Student: The target is the BTB domain of human Kelch-like protein 12: CDVTLRVEQKDFPAHRIVLAACSDYFCAMFTSELSEKGKPYVDIQGLTASTMEILLDFVYTETVHVTV

The starting antibody Fv, numbered sequentially along each chain, is: VH: QITLKESGPTLVKPTQTLTLTCTFSGFSLSTDDNFVSWIRQPPGKALEWLASIMVFGMRKNNPSLKSRLTVTKDTSKNQVVLTMTNMDPVDTATYYCARAGIFDGKYVAFDIWGQGTLVTVSS VL: DIQMTQSPSSLSTSVGDRVTITCRASQDIKNRLAWYQQKPGKAPKLLIYAASTLYSGVASRFSGSGSGTDFTFTISSLQPEDVATYFCQQDRSLPFTFGQGTKLEIK

Co-folded model of the target and the binder:
């Protein structure tokens, strides 16, 4: 993982190339952030943590794993 | 009031590219917990989910069709556009756009549908 | 892909009767199942989500139950306006998949 999305105080480790492949928003964001330093954090507003979890489950596994 | 309406051609020749537009109102893909999806129904057959576009323009296509499908959005026009390449007579179906809500913070269900548009693929 | 199989494929019964339709998933979908009503030439209408939760504005004669792979949809007392095709949909994993439908008619 090379990026962490932060939503409602919950951290979601992810990969820039995976997010960029499915989202023009993240594609634009990561194109402007050409840093080779450590793993940056991205704060996400206007979205619930449970919604982000569902979206990432669909993107990464295509199966919802929301339990806790 | 939430509405969705499909528009586009009703007749397409084999091998052509289909472009359908879903125009919606009463909700936002940038701030609401919802999806806009394309779903088709061949005459007399089951519904088939094609693709969804979500917040931040996140999108997923049905794997069986993924190389043929492109979904984009234009937030300034409240539109979602489906492009489907290399049309074949088996793709003849009623094409719907639908809003999926996220219920109880975790369940996805299609609660608002457009009226549908029949697309016939024929020589 | 998760396959959804409904039974029966068609059903003919009388006004006032109890109607039962089943849906079976090819793998565990927990309670992640929705039921829809579709009349000829019309878009589907959501009736139930999460296996048993009634969607807003839906008549109380409609109900659902089940979990895992076996699910049941019930109309407690059939009304004339309930003539339609009913089908299930799982939201456990992509692609979202739908049952083939059960056509309900009145004798």
């Amino acid at each position: 993982c090379d990026v962490t999305l932060r939503v409602e105080q919950k951290d979601f480790p992810a990969h820039r190339i995976v997010l960029a492949a499915c989202s023009d928003y993240f594609c634009a964001m990561f194109t402007s952030e050409l840093s080779e330093k450590g793993k940056p954090y991205v704060d996400i507003q206007g979205l619930t943590a449970s919604t982000m979890e569902i979206l990432l489950d669909f993107v990464y596994t295509e199966t919802v794993h929301v339990t806790v | 009031q939430i509405t969705l309406k499909e528009s586009g051609p009703t007749l397409v020749k084999p091998t052509q590219t289909l472009t359908l537009t879903c125009t919606f109102s009463g909700f936002s893909l940038s701030t609401d917990d919802n999806f806009v999806s394309w779903i088709r129904q061949p005459p007399g057959k089951a519904l088939e989910w094609l693709a969804s576009i979500m917040v931040f323009g996140m999108r997923k296509n049905n794997p069986s069709l993924k190389s043929r499908l492109t979904v984009t959005k234009d937030t300034s026009k409240n539109q979602v556009v489906l492009t489907m390449t290399n049309m074949d007579p088996v793709d003849t179906a009623t094409y719907y756009c639908a809003r999926a809500g996220i219920f109880d913070g975790k369940y996805v269900a299609f609660d608002i549908w457009g009226q549908g548009t029949l697309v016939t693929v024929s020589s | 892909d998760i396959q959804m199989t409904q039974s029966p494929s068609s059903l003919s019964t009388s006004v006032g009767d109890r109607v039962t339709i089943t849906c079976r998933a090819s793998q565990d979908i927990k309670n992640r199942l929705a039921w829809y009503q579709q009349k000829p030439g019309k878009a589907p209408k959501l009736l139930i989500y999460a296996a048993s939760t009634l969607y807003s504005g839906v008549a109380s004669r409609f109900s659902g139950s089940g979990s895992g792979t076996d699910f049941t949809f019930t109309i407690s007392s059939l009304q004339p306006e309930d003539v339609a095709t009913y089908f299930c949909q799982q939201d456990r994993s992509l692609p979202f998949t739908f049952g083939q439908g059960t056509k309900l008619e009145i004798k």

All structures and binding effects here are computed, not measured.

What does heavy-chain D32S/K60R with light-chain K30S/T53S do?

Tutor: Predicted affinity probably decreases, so the start remains the working design. Of these residues, only heavy-chain K60 has steady contacts, lying against target F58 and forming a salt bridge with target E62. Arginine keeps the charge, but the mutant cannot be placed reliably, so the cause is unclear.

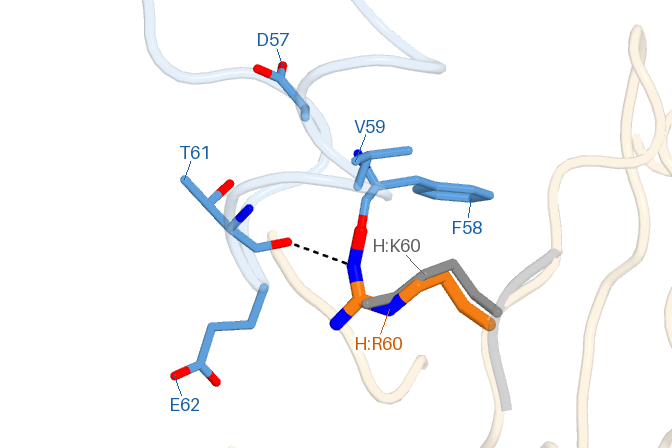
Heavy-chain K60R near target F58 and E62, with the old side chain gray, the new one orange and target residues blue. In every panel, a dashed line is a polar contact in that particular model; the description keeps to bonds found in a majority of the models.

Student: What about heavy-chain D32A/M54F/G57D/Y107L?

Tutor: The modelled interface improves, and this becomes the working design. Heavy-chain A32 gains contact with target L47, and heavy-chain F54 reaches target F58 as well as L55, which methionine already touches. Heavy-chain D57 and L107 only graze the target, while heavy-chain D33 and F35 lose contacts. Better hydrophobic coverage may explain the gain, though no edit is isolated.

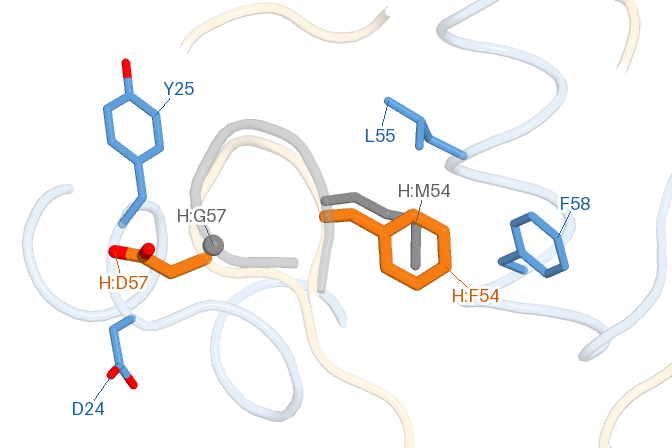
Heavy-chain M54F/G57D with target D24, Y25, L55 and F58.

Student: And heavy-chain K60F/I102R with light-chain R32Y/F96M?

Tutor: This mutant is predicted to weaken binding and is dropped. No trustworthy structure emerges, but phenylalanine cannot reproduce the salt bridge from heavy-chain K60 to target E62, or its hydrogen bonds to the target backbone. Replacing heavy-chain I102 also puts a charge where a nonpolar side chain meets target T51 and I54. Either could contribute, as could the light-chain edits.

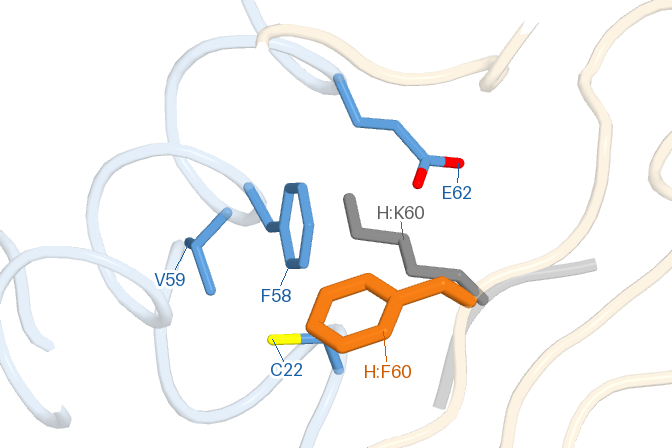
Heavy-chain K60F with target C22, F58, V59 and E62.

Student: How does heavy-chain N34V/G101R fare?

Tutor: Predicted affinity increases, and both edits join the working design. Neither position touches the target steadily, before or after. Elsewhere, heavy-chain K60 gains contact with target C22 and heavy-chain L107 with target F58, while light-chain contacts to target V64 and V66 disappear. The loops may settle differently, but the contacts offer no direct explanation.

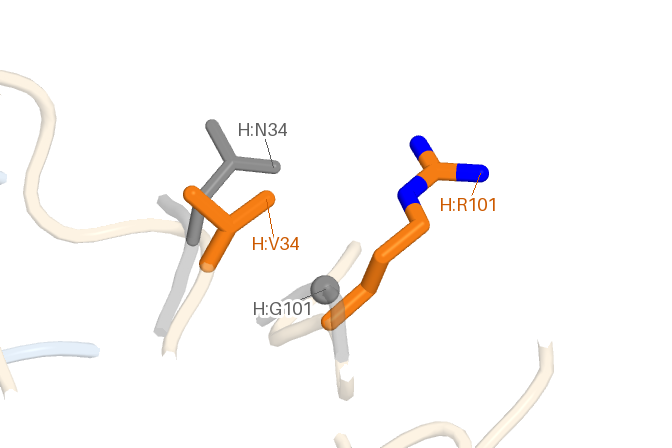
Heavy-chain N34V/G101R, with no target residue close enough to draw.

Student: What happens with heavy-chain A32S and light-chain N31S?

Tutor: Predicted affinity is about the same, so neither is kept. Heavy-chain S32 still touches target L47 and adds a hydrogen bond to the backbone of target G46, which may only repay the cost of taking its hydroxyl out of water. Light-chain position 31 has no steady contact either way.

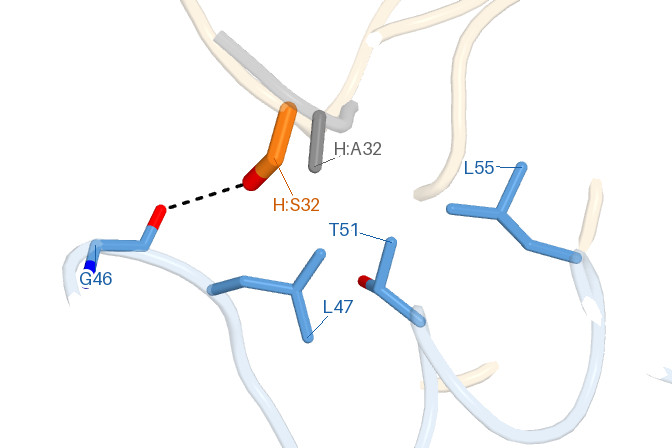
Heavy-chain A32S near target G46 and L47.

Student: And heavy-chain F56L/K60M?

Tutor: The mutant is level by the score, and the working design stands. Heavy-chain L56 keeps the backbone hydrogen bond to target S23 and contact with target Y25 and F26, but loses I44 and L47. Heavy-chain M60 rests against target C22 and V59 as lysine does, without its salt bridge or hydrogen bond. The edits could each be neutral or could offset one another.

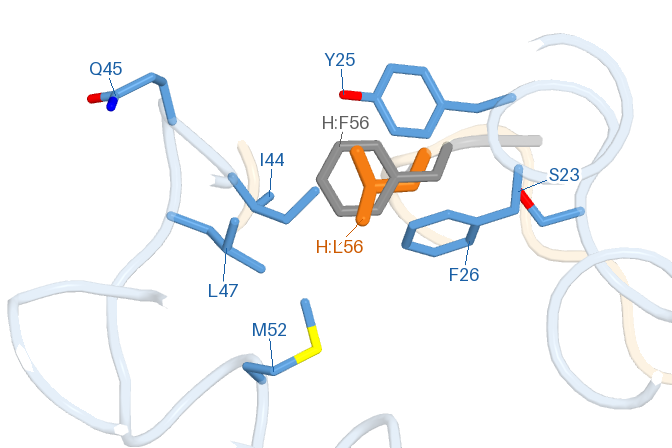
Heavy-chain F56L among target Y25, F26, I44 and L47.

Student: What does light-chain D91L do?

Tutor: It leaves predicted binding essentially unchanged and is not adopted. Both side chains only brush target F58, so leucine seems to find little to bury itself against. Several heavy-chain contacts rearrange without net benefit.

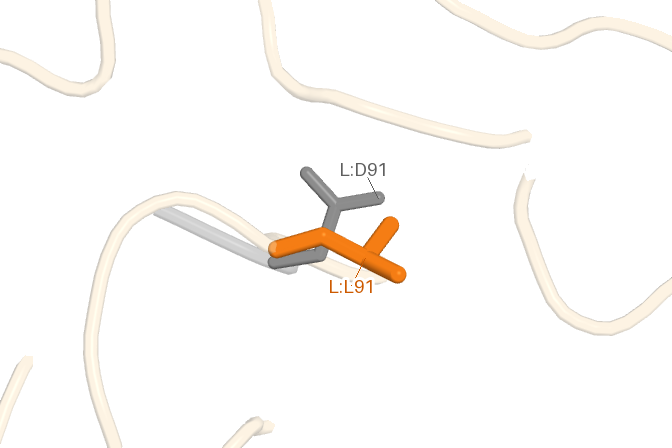
Light-chain D91L, with no target residue within drawing range.

Student: How about heavy-chain K60N?

Tutor: It is predicted to destabilize the complex, so lysine stays. Asparagine hydrogen-bonds to target E62, but gives up the salt bridge and the contacts with target C22 and V59. This single edit suggests that the site favors a long side chain ending in a positive charge.

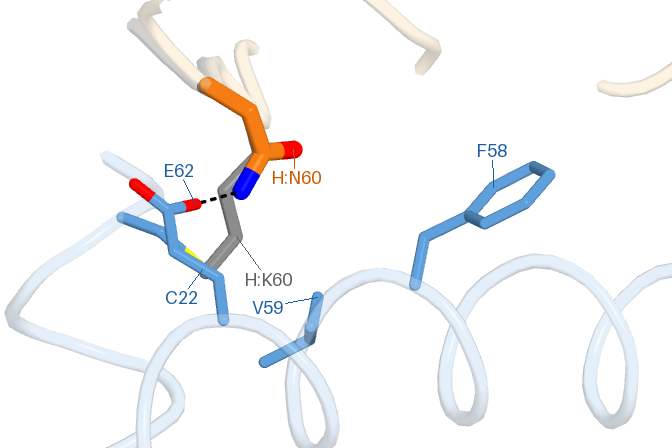
Heavy-chain K60N beside target C22, V59 and E62.

Student: And heavy-chain F56G/D57N/R59T with light-chain L94I?

Tutor: Predicted affinity decreases sharply, and the mutant is discarded. Its placement is too uncertain to read contacts from. Glycine removes the heavy-chain ring that sits among target Y25, F26, I44 and L47, and threonine cannot replace the salt bridge from heavy-chain R59 to target D24. Both are plausible causes, but the edits cannot be separated.

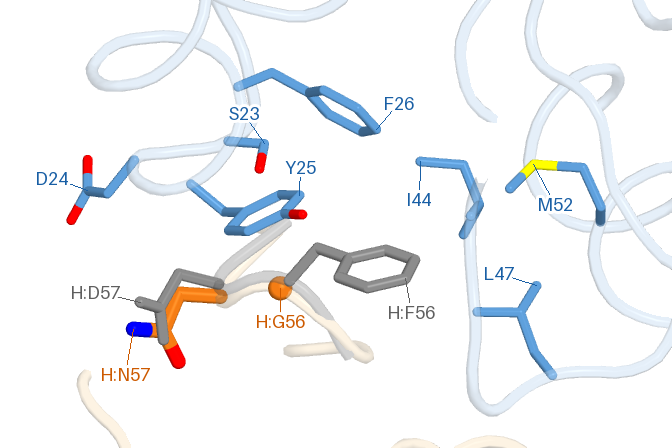
Heavy-chain F56G/D57N near target D24, Y25, F26 and I44.

Student: What comes of heavy-chain V55P/F103E with light-chain K30S/T53S?

Tutor: The modelled interface is about as good as before, and none is carried forward. Heavy-chain P55 sits closer against target L55 than valine does, but other contacts slip, including heavy-chain L107 on target F58. The other edited positions have no steady target contact, which may be why they tolerate change.

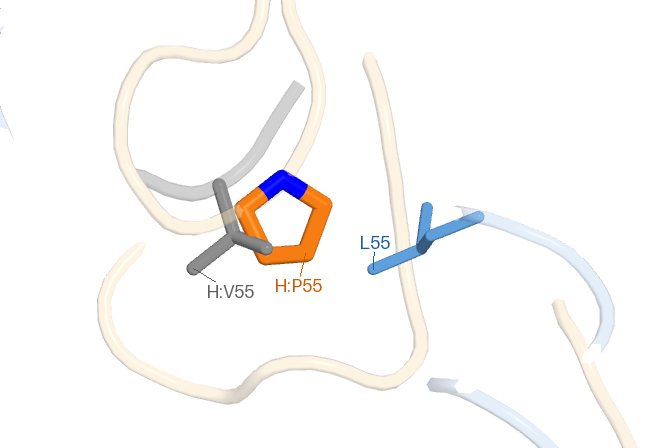
Heavy-chain V55P beside target L55.

Student: And heavy-chain F56G with light-chain R32M?

Tutor: This mutant is far inferior by the score and is set aside. It yields no dependable structure. Light-chain R32 only skims target F58 in the working design, whereas heavy-chain F56 occupies a hydrophobic patch. Both mutants containing heavy-chain F56G suffer greatly, suggesting that leaving this patch bare, or loosening the loop with glycine, is costly.

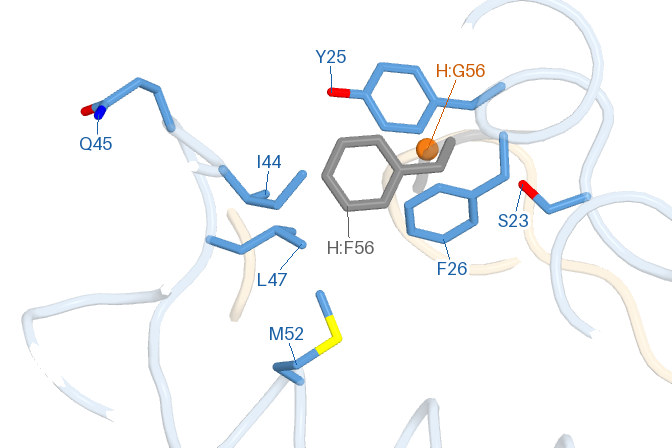
Heavy-chain F56G among target Y25, F26, I44 and L47.

Student: What about heavy-chain R59F?

Tutor: Predicted affinity decreases slightly, so arginine stays. The backbone hydrogen bond with target C22 survives, as it needs no particular side chain. The salt bridge to target D24 goes, and neighboring heavy-chain K60 loses its own to target E62. The retained backbone pairing may limit the damage.

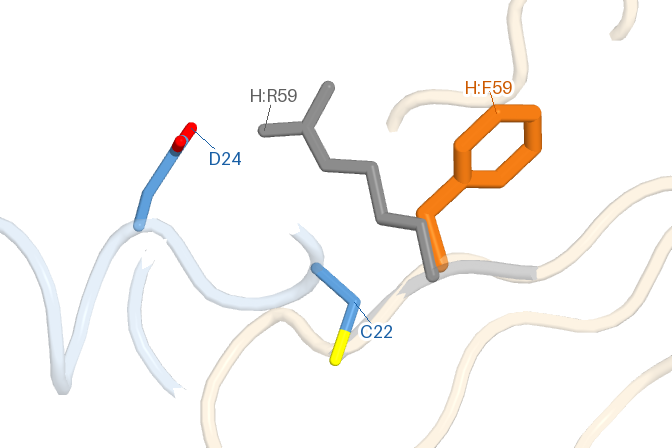
Heavy-chain R59F with target C22 and D24.

Student: What does reverting with heavy-chain D57G do?

Tutor: Predicted binding hardly moves, and the working design keeps aspartate. Glycine removes a negative charge close to target D24, but heavy-chain M58 and K60 lose contact with target V59, perhaps offsetting that relief. The aspartate therefore seems unlikely to drive the earlier gain.

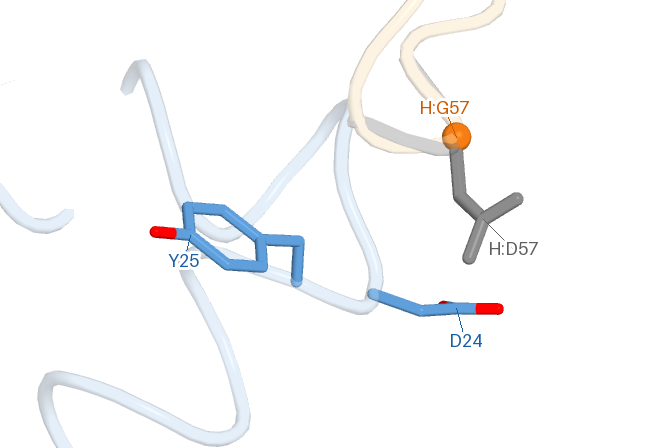
Heavy-chain D57G near target D24 and Y25.

Student: And heavy-chain F56L alone?

Tutor: It is predicted to strengthen binding and enters the working design. Leucine keeps the backbone hydrogen bond to target S23 and touches target Y25, F26 and I44, losing only L47. The contacts alone do not explain the gain; perhaps a smaller, branched hydrophobic side chain fits more comfortably. Since heavy-chain F56L/K60M is neutral on the same background, K60M appears to cancel this benefit, again favoring lysine.

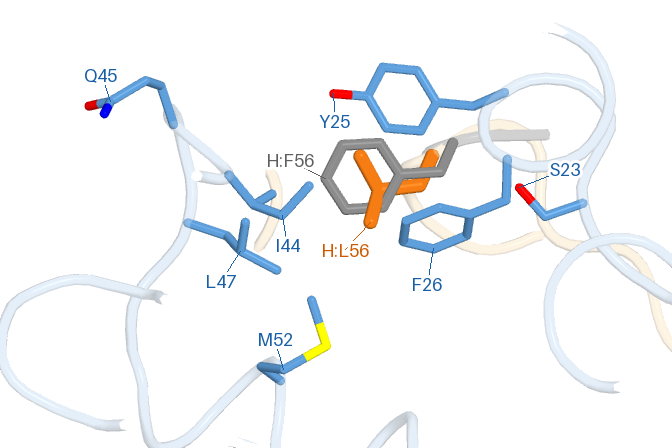
Heavy-chain F56L with target S23, Y25, F26 and I44.

Student: How does light-chain S93A fare?

Tutor: There is no clear change in predicted affinity, so serine remains. Contact with target T61 becomes marginal, and light-chain R32 loses a salt bridge to target D57. Neither interaction appears decisive.

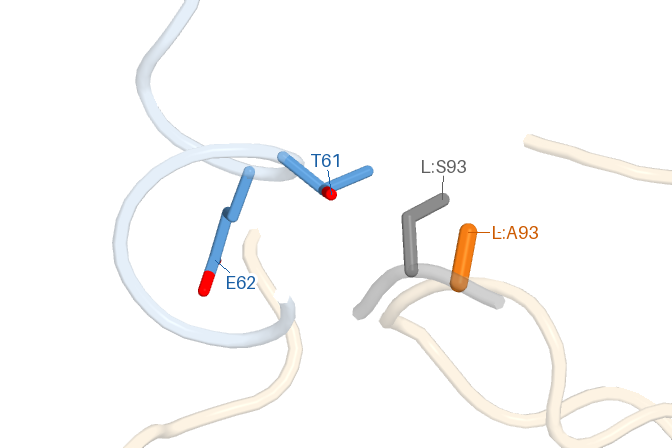
Light-chain S93A beside target T61 and E62.

Student: What about heavy-chain F54W?

Tutor: The modelled interface deteriorates, and phenylalanine is retained. Tryptophan touches the same target residues, L55 and F58, but light-chain R32 and R92 both lose salt bridges to target D57. The larger ring may nudge the partners out of register.

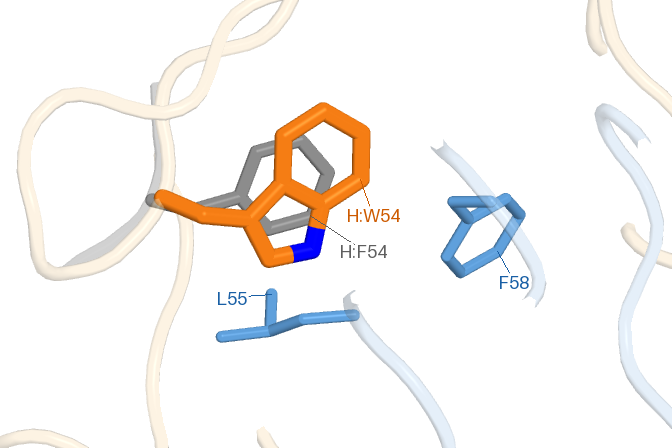
Heavy-chain F54W against target L55 and F58.

Student: And heavy-chain N61M/I102H?

Tutor: The pair is predicted to destabilize the complex and is not kept. Heavy-chain H102 still meets target I54 but loses T51, and heavy-chain M61 gives up a faint contact with target E62. The binder shifts, separating heavy-chain A32 from target L47 and heavy-chain L56 from target I44. Polar histidine may suit this helix face less than isoleucine, though either edit could be responsible.

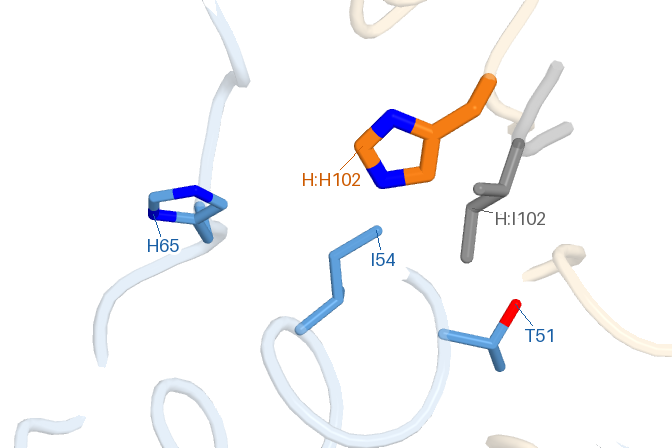
Heavy-chain I102H with target T51, I54 and H65.

Student: Which design is best overall?

Tutor: The working design carrying heavy-chain D32A/N34V/M54F/F56L/G57D/G101R/Y107L, with the light chain unchanged. It is far superior to the start by the score, and its interface is predicted with moderate confidence. Its sequence is: VH: QITLKESGPTLVKPTQTLTLTCTFSGFSLSTADVFVSWIRQPPGKALEWLASIFVLDMRKNNPSLKSRLTVTKDTSKNQVVLTMTNMDPVDTATYYCARARIFDGKLVAFDIWGQGTLVTVSS VL: DIQMTQSPSSLSTSVGDRVTITCRASQDIKNRLAWYQQKPGKAPKLLIYAASTLYSGVASRFSGSGSGTDFTFTISSLQPEDVATYFCQQDRSLPFTFGQGTKLEIK

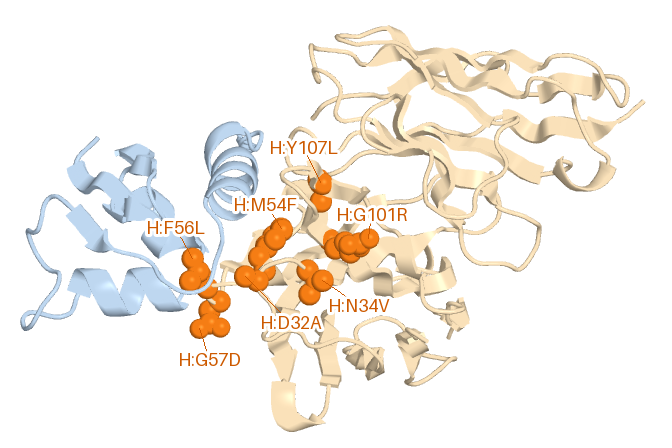
The whole final complex, target pale blue and binder pale orange, with side chains that differ from the start as orange spheres.

Student: So what does this target want from a binder?

Tutor: The predictions favor well-sized hydrophobic side chains bordered by positive charges, mostly in the second heavy-chain binding loop. Heavy-chain position 56 prefers leucine to phenylalanine against target Y25, F26 and I44, while heavy-chain position 54 suits phenylalanine against target L55 and F58. Heavy-chain F35 and L107 and light-chain L94 and F96 also surround target F58, and heavy-chain I102 covers target T51 and I54.

Around that core, the models favor heavy-chain K60 paired with target E62 and, more mildly, heavy-chain R59 with target D24. Light-chain R32 and R92 face target D57, and backbone hydrogen bonds tie the heavy-chain loop to target C22 and S23.

In the heavy chain, the predictions argue against tryptophan at 54, uncharged replacements at 59 or 60 and, from combined edits only, glycine at 56 or polar side chains at 102.